The target is a DUF2007 domain-containing protein from Bacteroidota: MTDQSNLVKVFTGTEVTVELLKGKLQEIGITGIVKNEFQSGAVAGFGGGPFSIEYYILESDLKKAEPILSEFSKNN

The starting binder is an antibody Fv: VH: QVQLKESGPGLVAPSQSLSITCTVSGFPSTFYVDNWIRQPPGKGLEWLGMILDGGRTAYNSALKSRLSITKDNSKSQVFLKMNSLQTDDTARYYCARYEYILGDGTLTTYWGQGTLVTVSA VL: DIQMTQTTSSLSASLGDRVTISCRASHDISGSVNWYQQKPDGTLKLLIYYANNLQSGVPSRFSGSGSGTDYSLTISNLEQEDVATYFCQQQSISQLTFGGGTKLEIK

Here is the predicted structure of the unmutated complex.
Amino acid sequence: MTDQSNLVKVFTGTEVTVELLKGKLQEIGITGIVKNEFQSGAVAGFGGGPFSIEYYILESDLKKAEPILSEFSKNN
Amino acid sequence: QVQLKESGPGLVAPSQSLSITCTVSGFPSTFYVDNWIRQPPGKGLEWLGMILDGGRTAYNSALKSRLSITKDNSKSQVFLKMNSLQTDDTARYYCARYEYILGDGTLTTYWGQGTLVTVSA
Amino acid sequence: DIQMTQTTSSLSASLGDRVTISCRASHDISGSVNWYQQKPDGTLKLLIYYANNLQSGVPSRFSGSGSGTDYSLTISNLEQEDVATYFCQQQSISQLTFGGGTKLEIK
């Protein structure tokens, strides 16, 4: 089995809320990618709000991340 | 309920260092950032810096060479150190906890009363 | 660094008036602005977060608006308890910059 898991989006929020989630996941050994959709959208002239920062993790990490992601979802 | 209290020296001589402790009680909280903010008498608010839950810091770029923010989670304390004080560093110094609900970005802030620090020869 | 400018440092109005306090960012901040009230005794309180979201417990006569670089706090039906200084503040992970403040007085 190759571990070439796709990156999956697990959160969209602000700079601060993305950084807080990233920190919690890093505590259990999960790293990921921050994608700033606002920077991408600014070229198109979109009024991207402050809720345009995305966080991606490996699909293979989803099960391990689930308790933290589930806690976040309850607060939605 | 979350409560913050600053404890500082009151009076400091020029060229000395300032150390202030913020003691936080009344949690748990999961997603937060602790901030230091000051207000010179009769003037506006000036952000000094922050420390995130994981220990990452950021500082006011104009002051960063003189600032250090650290914390001790076991004591629920956040520390501000500022070096090379001058008289224009006289201000009320506040700690403030910014708590976030991640899903919708809801923000709640909790502020200490602030502690007055006077820098005088 | 982002700079936040409140060009009106002092504002005088009558009870019942509608007042608008302006704040301009040096760069597009995409609604990442908070508004604070500081009462004369020094007490600080968050009113509005992310440009237009009213904090729980804040009277509905307060509202926020704006986009890009231009933001406003509006107080309708002004009351005596609204005598305070109002600050805007840009929020990011690397900087939290306050405007200079606007002192509101009731004549």
């Amino acid at each position: 089995m190759t571990d070439q898991s796709n990156l999956v989006k697990v959160f969209t929020g602000t700079e601060v809320t993305v950084e807080l989630l990233k920190g919690k996941l890093q505590e259990i050994g999960i790293t990921g990618i921050v994608k700033n959709e606002f920077q991408s959208g600014a070229v198109a002239g979109f009024g991207g709000g402050p809720f345009s920062i995305e966080y991606y993790i490996l699909e293979s990490d989803l099960k391990k991340a689930e308790p933290i992601l589930s806690e976040f979802s309850k607060n939605n | 309920q979350v409560q913050l209290k600053e404890s500082g020296p009151g009076l400091v001589a020029p060229s000395q260092s300032l150390s202030i402790t913020c003691t936080v009680s009344g949690f748990p909280s999961t997603f937060y950032v602790d901030n230091w903010i000051r207000q010179p008498p009769g003037k506006g608010l000036e952000w000094l810096g922050m420390i995130l839950d994981g220990g990452r810091t950021a500082y006011n770029s104009a002051l960063k060479s003189r600032l250090s923010i650290t914390k001790d989670n076991s004591k629920s304390q956040v520390f501000l150190k500022m070096n090379s004080l001058q008289t224009d560093d006289t201000a009320r110094y506040y700690c403030a906890r910014y708590e976030y609900i991640l899903g919708d970005g809801t923000l709640t802030t909790y502020w200490g009363q602030g502690t007055l620090v006077t820098v005088s020869a | 660094d982002i700079q936040m400018t409140q060009t009106t440092s002092s504002l005088s109005a009558s009870l019942g008036d509608r007042v608008t306090i302006s704040c301009r960012a040096s760069h597009d901040i995409s609604g990442s602005v908070n508004w604070y009230q500081q009462k004369p005794d020094g007490t600080l309180k968050l009113l509005i977060y992310y440009a237009n979201n009213l904090q729980s417990g804040v009277p509905s006569r307060f509202s926020g608006s704006g986009s890009g670089t231009d933001y406003s706090l509006t107080i309708s039906n002004l009351e005596q308890e609204d005598v305070a200084t109002y600050f805007c503040q840009q929020q990011s992970i690397s900087q939290l910059t306050f405007g200079g403040g606007t002192k509101l007085e009731i004549k």

Antibody residues are marked HC (heavy chain) or LC (light chain) and numbered sequentially along each chain; unmarked residues are the target's. The site centers on a helix bearing nonpolar Val16, Leu20 and Leu21 among charged Glu15, Glu19 and Lys24. Nearby lie Phe11 on a strand, Phe72 on another helix, and a loop carrying Pro50 and Phe51. Every structure and outcome here comes from a prediction model, and no binding was measured. The best design so far, the incumbent, is the parent and benchmark of each mutant.

What happens on changing HC Gly103 to Gln, where CDR-H3 grazes Phe11, Phe72 and Asn76? Predicted binding is about the same. The glutamine hydrogen-bonds to the Glu71 backbone and packs against Phe72 and Ser73, while LC Ser30 leaves Gly49. The new contacts apparently bring no net gain.

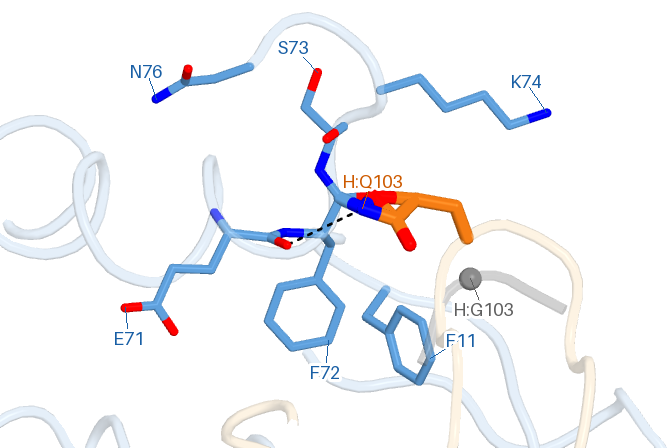
HC Gly103 to Gln near Glu71, Phe72 and Ser73, with the old side chain gray, the new one orange and target residues blue. Here and below, any dashes link polar atoms that lie close in one sampled model; the discussion ignores those that don't recur across predictions.

How about HC Gly105 to Gln, in the same loop, where the glycine only brushes Phe51? This mutant is expected to be a much stronger binder and becomes the incumbent. The glutamine lies against Phe11 and Phe51 and hydrogen-bonds to the Thr12 backbone, probably filling empty space while satisfying its polar tip. HC Phe31 also reaches Glu71 and HC Ile101 reaches Ser73, though LC Ser30 loses its bond to Gly48.

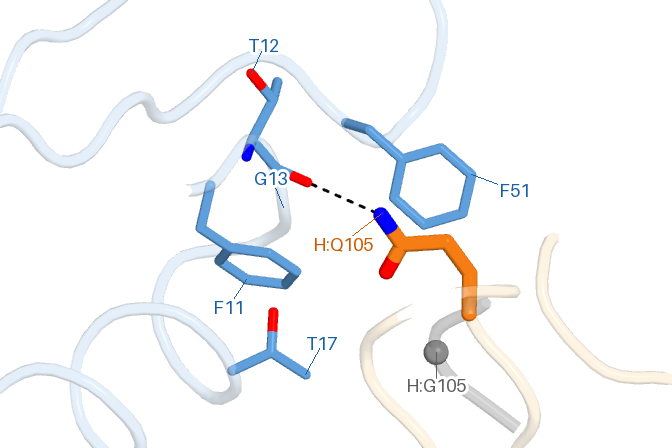
HC Gly105 to Gln beside Phe11, Thr12 and Phe51.

HC Val33 rests on Leu20, and HC Leu102 touches Phe11, Thr17 and Phe72. What follows from HC Val33 to Glu with HC Leu102 to Phe? The pair is computed to be strongly unfavorable. The phenylalanine keeps that packing and adds Leu20, but lacks the leucine's backbone bond to Phe72. The glutamate leaves Leu20, and HC Phe31 slips off Leu20 and Leu21. A charge beside nonpolar surface or a crowding ring could be responsible.

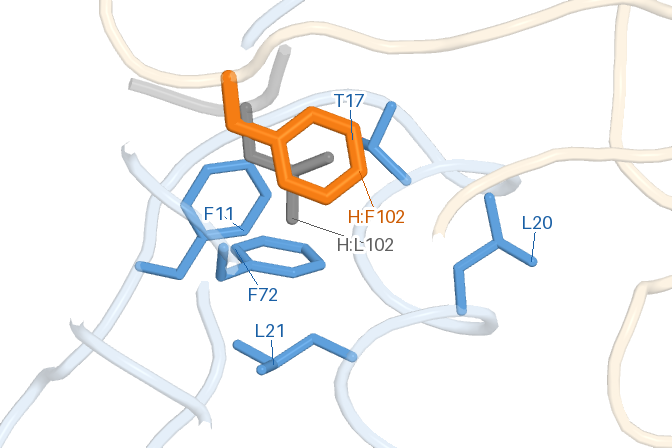
HC Leu102 to Phe among Phe11, Thr17, Leu20 and Phe72.

Suppose we change HC Asp53 to Thr and HC Tyr100 to Ala, where the first forms a salt bridge with Lys24 and the second covers Val16, Thr17 and Leu20? The result is a far poorer predicted binder, which the model cannot place reliably. Removing a large ring from the helix face is a plausible cause, though the charge disappears too.

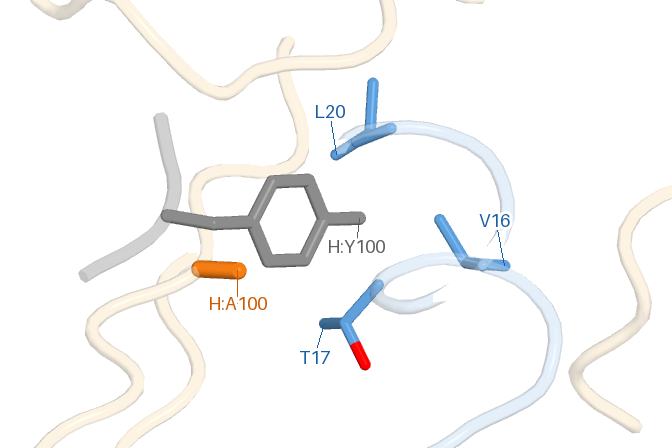
HC Tyr100 to Ala by Val16, Thr17 and Leu20.

And HC Asp53 to Leu, at that same salt bridge, with LC Tyr50 to Leu, where CDR-L2 meets Thr14, Pro50 and Phe51? This mutant is expected to be a weaker binder. HC Leu53 trades the bridge for packing on Leu20, and LC Leu50 keeps the tyrosine's partners. A flat ring may suit Pro50 and Phe51 better, but the two changes cannot be separated.

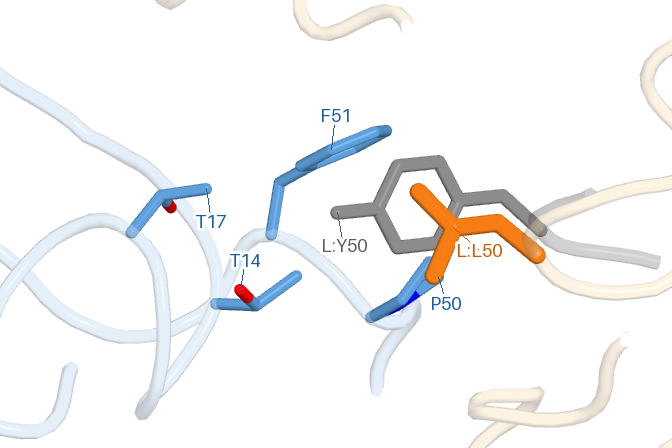
LC Tyr50 to Leu against Thr14, Pro50 and Phe51.

In CDR-H1, HC Phe31 contacts Leu20, Leu21, Lys24, Glu71 and Phe72, while HC Tyr32 skims Leu20. What of HC Phe31 to Val with HC Tyr32 to Phe? Together they are computed to be highly unfavorable, and no dependable pose emerges. Valine is probably too short to span both helices, although the missing hydroxyl could also matter.

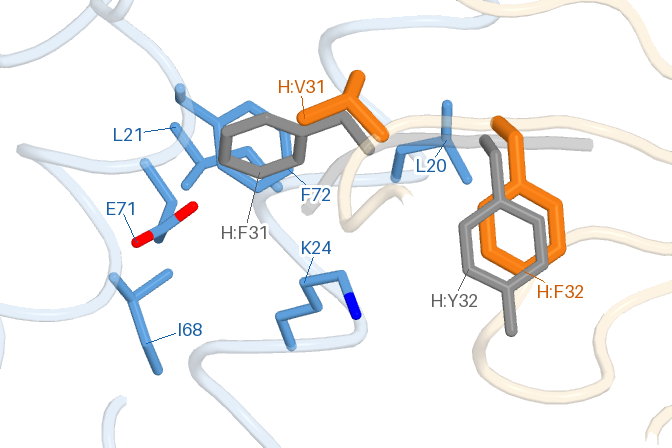
HC Phe31 to Val and HC Tyr32 to Phe near Leu20, Lys24 and Phe72.

HC Gly103 now makes a backbone hydrogen bond with Phe72, and LC Ser32 lightly touches Pro50. How does HC Gly103 to Phe with LC Ser32 to Ala fare? It is a much poorer predicted binder. The alanine remains marginal, and the ring packs on Phe72, but the backbone bonds from HC positions 102 and 103 vanish, and LC Tyr50 leaves Thr14. The ring may displace the loop, though neither change is tested alone.

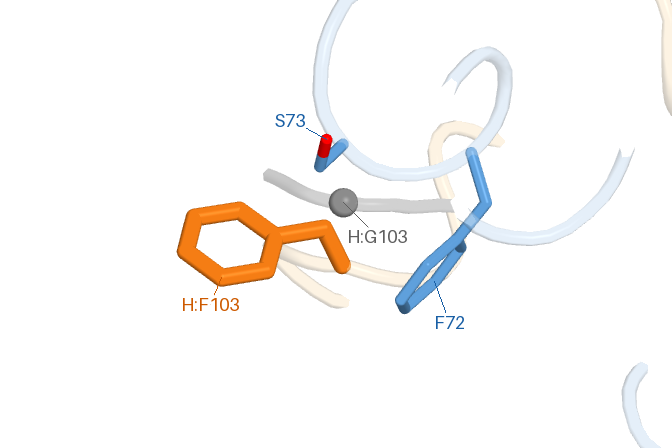
HC Gly103 to Phe next to Phe72 and Ser73.

What about HC Leu102 to Pro, where the leucine packs against Phe11, Thr17 and Phe72 and bonds to the Phe72 backbone? A far weaker binder is expected. The pose shifts, and the proline retains only its packing on Phe72. Proline has less reach, constrains the backbone and lacks an amide hydrogen, any of which could unsettle CDR-H3.

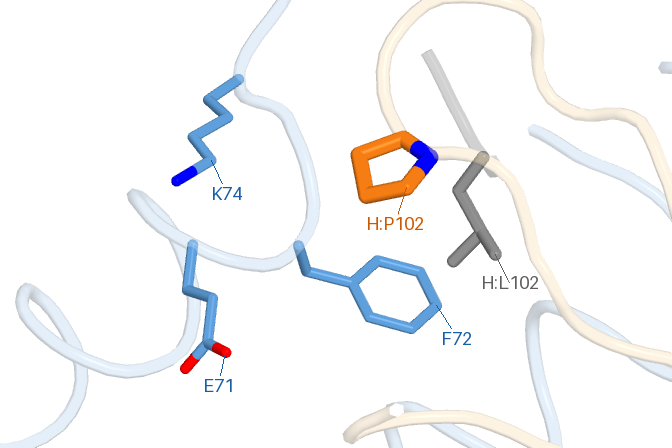
HC Leu102 to Pro near Glu71, Phe72 and Lys74, with the old binder overlaid on the new pose.

Where does HC Phe31 to Leu lead, at the position spanning Leu20, Leu21, Lys24, Glu71 and Phe72? The change is computed to be unfavorable. Leucine keeps Leu20, Lys24 and Phe72 but misses the others, and HC Thr30 loses Glu71. New hydrogen bonds elsewhere, to Asn75 and Asn76, do not compensate. Along with the valine mutant, this suggests the site prefers a broad aromatic ring.

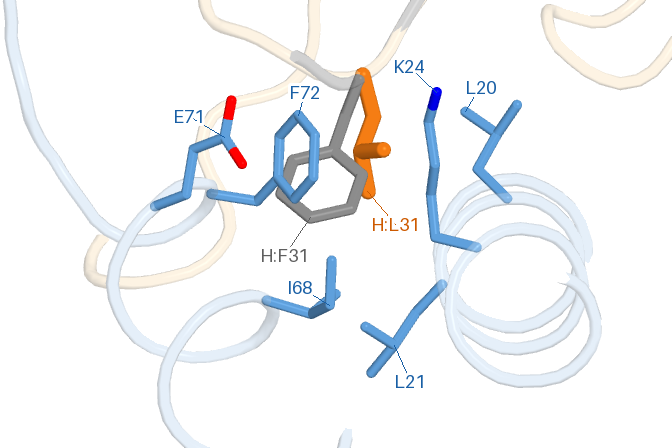
HC Phe31 to Leu among Leu20, Leu21, Lys24 and Phe72.

How does HC Asp53 to Tyr compare, at the CDR-H2 salt bridge to Lys24? Expected binding hardly moves, and the incumbent stays. The tyrosine packs along Lys24, while HC Phe31 loses Glu71 and Phe72. The bridge thus seems replaceable, perhaps because a ring can lie against lysine's hydrocarbon stem.

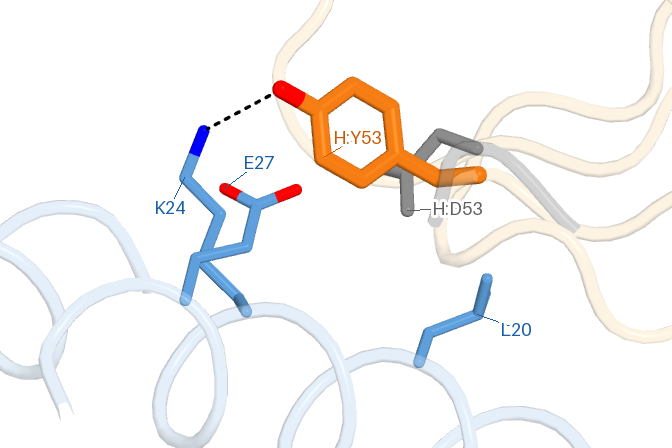
HC Asp53 to Tyr near Leu20, Lys24 and Glu27.

What does HC Val33 to Pro do, where valine leans on Leu20? It gives a far poorer predicted binder, with no trustworthy placement on the target. Proline is nonpolar too, so the likely trouble is distortion of the backbone at the end of CDR-H1.

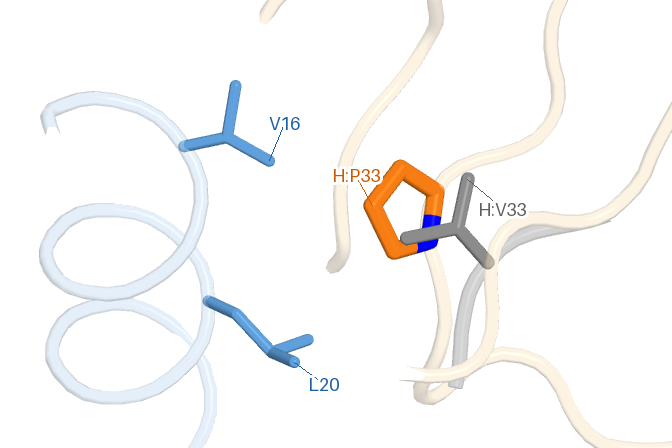
HC Val33 to Pro beside Val16 and Leu20.

And if we change HC Gly103 to Val, where the glycine's backbone bonds to Phe72? The change is computed to be roughly neutral. Valine preserves that bond and adds packing on Phe72 and Ser73. As with glutamine, a moderate side chain seems to fit at this edge without adding much.

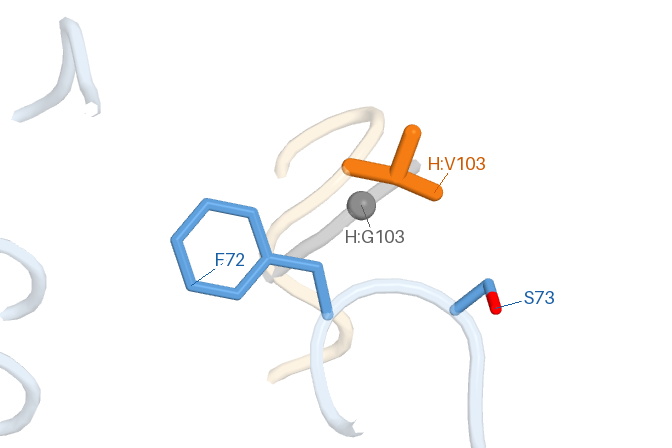
HC Gly103 to Val against Phe72 and Ser73.

HC Thr30 packs against Glu71 and hydrogen-bonds to it. What comes of HC Thr30 to Lys? The mutant is expected to bind more weakly. Lysine still touches Glu71 but forms neither the hydrogen bond nor a salt bridge. Opposite charges need suitable geometry, and nearby Lys24 may also repel the newcomer.

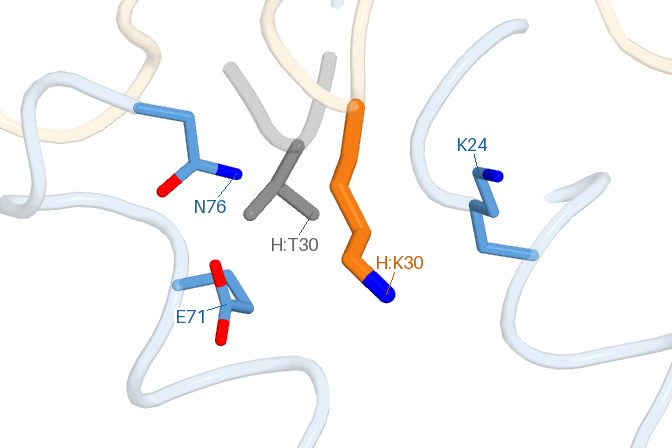
HC Thr30 to Lys near Lys24, Glu71 and Asn76.

What of HC Arg56 to Met, at a salt bridge with Glu19, together with LC Gly31 to Asn, which starts on the fringe of Pro50? The pair is computed to be very unfavorable. The antibody adopts a different pose, with the methionine on Leu20, Lys24, Glu71 and Phe72 and the asparagine making no consistent contact. The bridge may help orient the antibody, but replacing the glycine could also disturb CDR-L1.

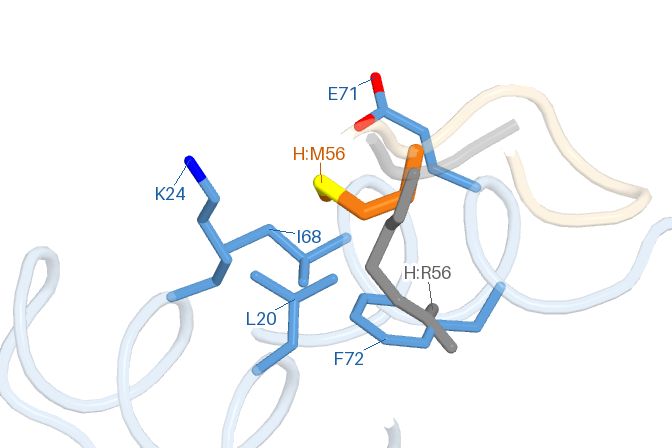
HC Arg56 to Met near Leu20, Lys24 and Phe72, with the old binder overlaid on the new pose.

HC Ile101 touches Ser73, and LC Ser32 just reaches Pro50. How does HC Ile101 to Asp with LC Ser32 to Val turn out? This is a better predicted binder, and both changes pass into the new incumbent. The aspartate only grazes Phe72, whereas the valine packs on Thr14 and Pro50. LC Gln91 gains Val16, and HC Thr30 moves its hydrogen bonding from Glu71 to Lys24. The valine's nonpolar fit is a tempting explanation, but neither change is isolated.

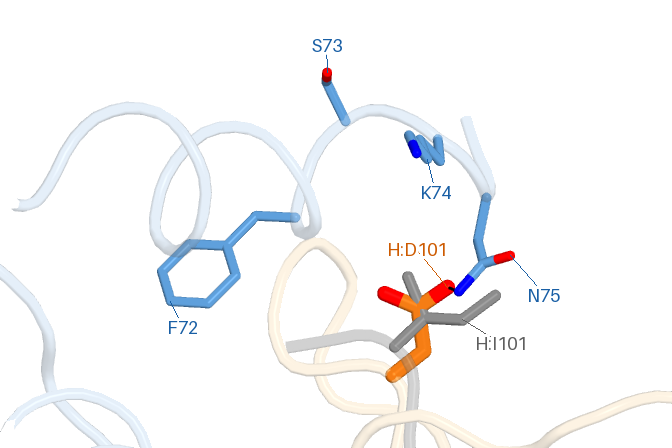
HC Ile101 to Asp near Phe72, Ser73 and Asn75.

What about LC Ser92 to His, where CDR-L3 brushes Glu15 and Val16? A weaker binder is expected. Histidine makes only faint contact with Glu15, while HC Thr30 loses its bond to Lys24 and HC Arg56 its packing on Glu19. The local contacts offer no clear explanation.

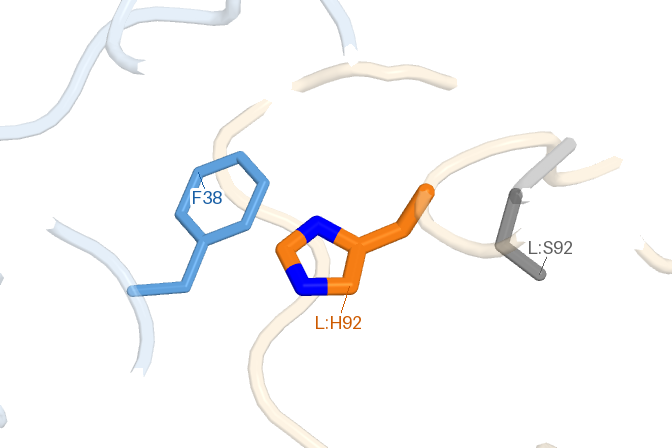
LC Ser92 to His with Phe38, the old binder overlaid on the new pose.

LC Ser30 skims Gly48, Gly49 and Pro50, and LC Val32 sits on Thr14 and Pro50. What follows from LC Ser30 to Met with LC Val32 to Tyr? The mutant is a much poorer predicted binder, and its pose is uncertain. Tyrosine may overfill the space that valine occupies, though the methionine could contribute.

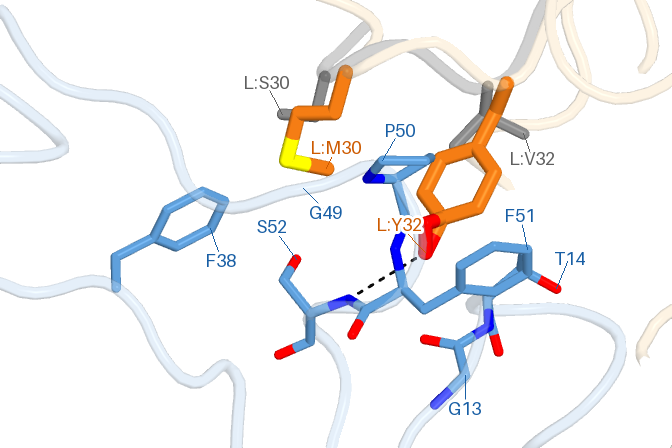
LC Val32 to Tyr and LC Ser30 to Met near Thr14, Gly49 and Pro50.

And HC Arg56 to Lys, at the Glu19 salt bridge, with LC Ser30 to Arg, beside Gly48, Gly49 and Pro50? Predicted binding is essentially unchanged. Lysine keeps the bridge, the new arginine packs on Phe38 and Gly48 and hydrogen-bonds to Ser52, and HC Asp53 regains its bridge to Lys24. Either positive side chain seems able to serve Glu19, and the added contacts yield no evident benefit.

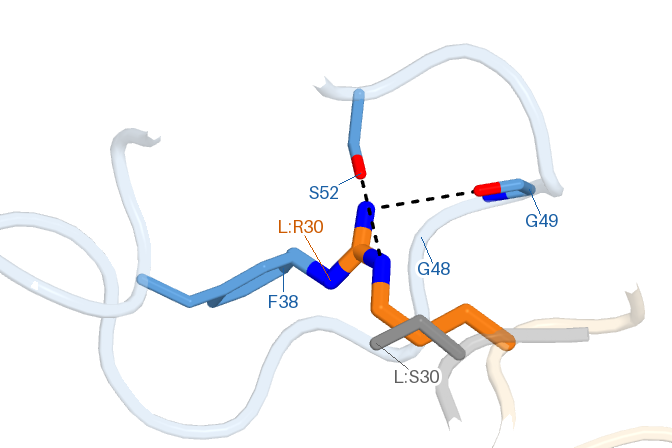
LC Ser30 to Arg near Phe38, Gly48 and Ser52.

The best design overall carries HC Gly105 to Gln, HC Ile101 to Asp and LC Ser32 to Val. It has a confidently modelled interface and is expected to be a much stronger binder than the starting antibody: VH: QVQLKESGPGLVAPSQSLSITCTVSGFPSTFYVDNWIRQPPGKGLEWLGMILDGGRTAYNSALKSRLSITKDNSKSQVFLKMNSLQTDDTARYYCARYEYDLGDQTLTTYWGQGTLVTVSA VL: DIQMTQTTSSLSASLGDRVTISCRASHDISGVVNWYQQKPDGTLKLLIYYANNLQSGVPSRFSGSGSGTDYSLTISNLEQEDVATYFCQQQSISQLTFGGGTKLEIK

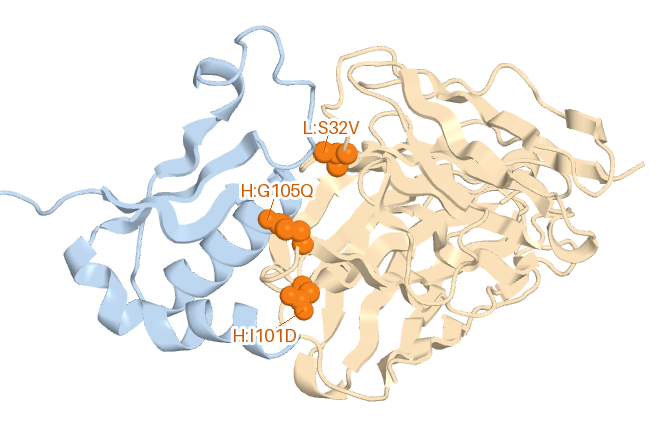
The final complex, with the target pale blue, the binder pale orange and side chains that differ from the start as orange spheres.

For this target, the predictions favor nonpolar cover over the helix around Leu20: an aromatic ring at HC 31, supported by HC Val33, HC Leu52, HC Tyr100 and HC Leu102. The clearest gain comes from glutamine at HC 105, which packs on Phe11 and Phe51 while bonding to the Thr12 backbone. The favored design also places a positive charge at HC 56 opposite Glu19, LC Ile93 against Glu15 and Val16, and compact LC Val32 with aromatic LC Tyr50 against Thr14 and Pro50.

The predictions argue against proline at HC 33 or HC 102, a smaller side chain at HC 31, lysine at HC 30 and histidine at LC 92. Shrinking HC Tyr100, removing the charge at HC 56 and putting large rings at HC 103 or LC 32 are also suspect, though seen only in paired changes. Extra contacts at the rim, as at HC 103, do not by themselves make a better predicted binder.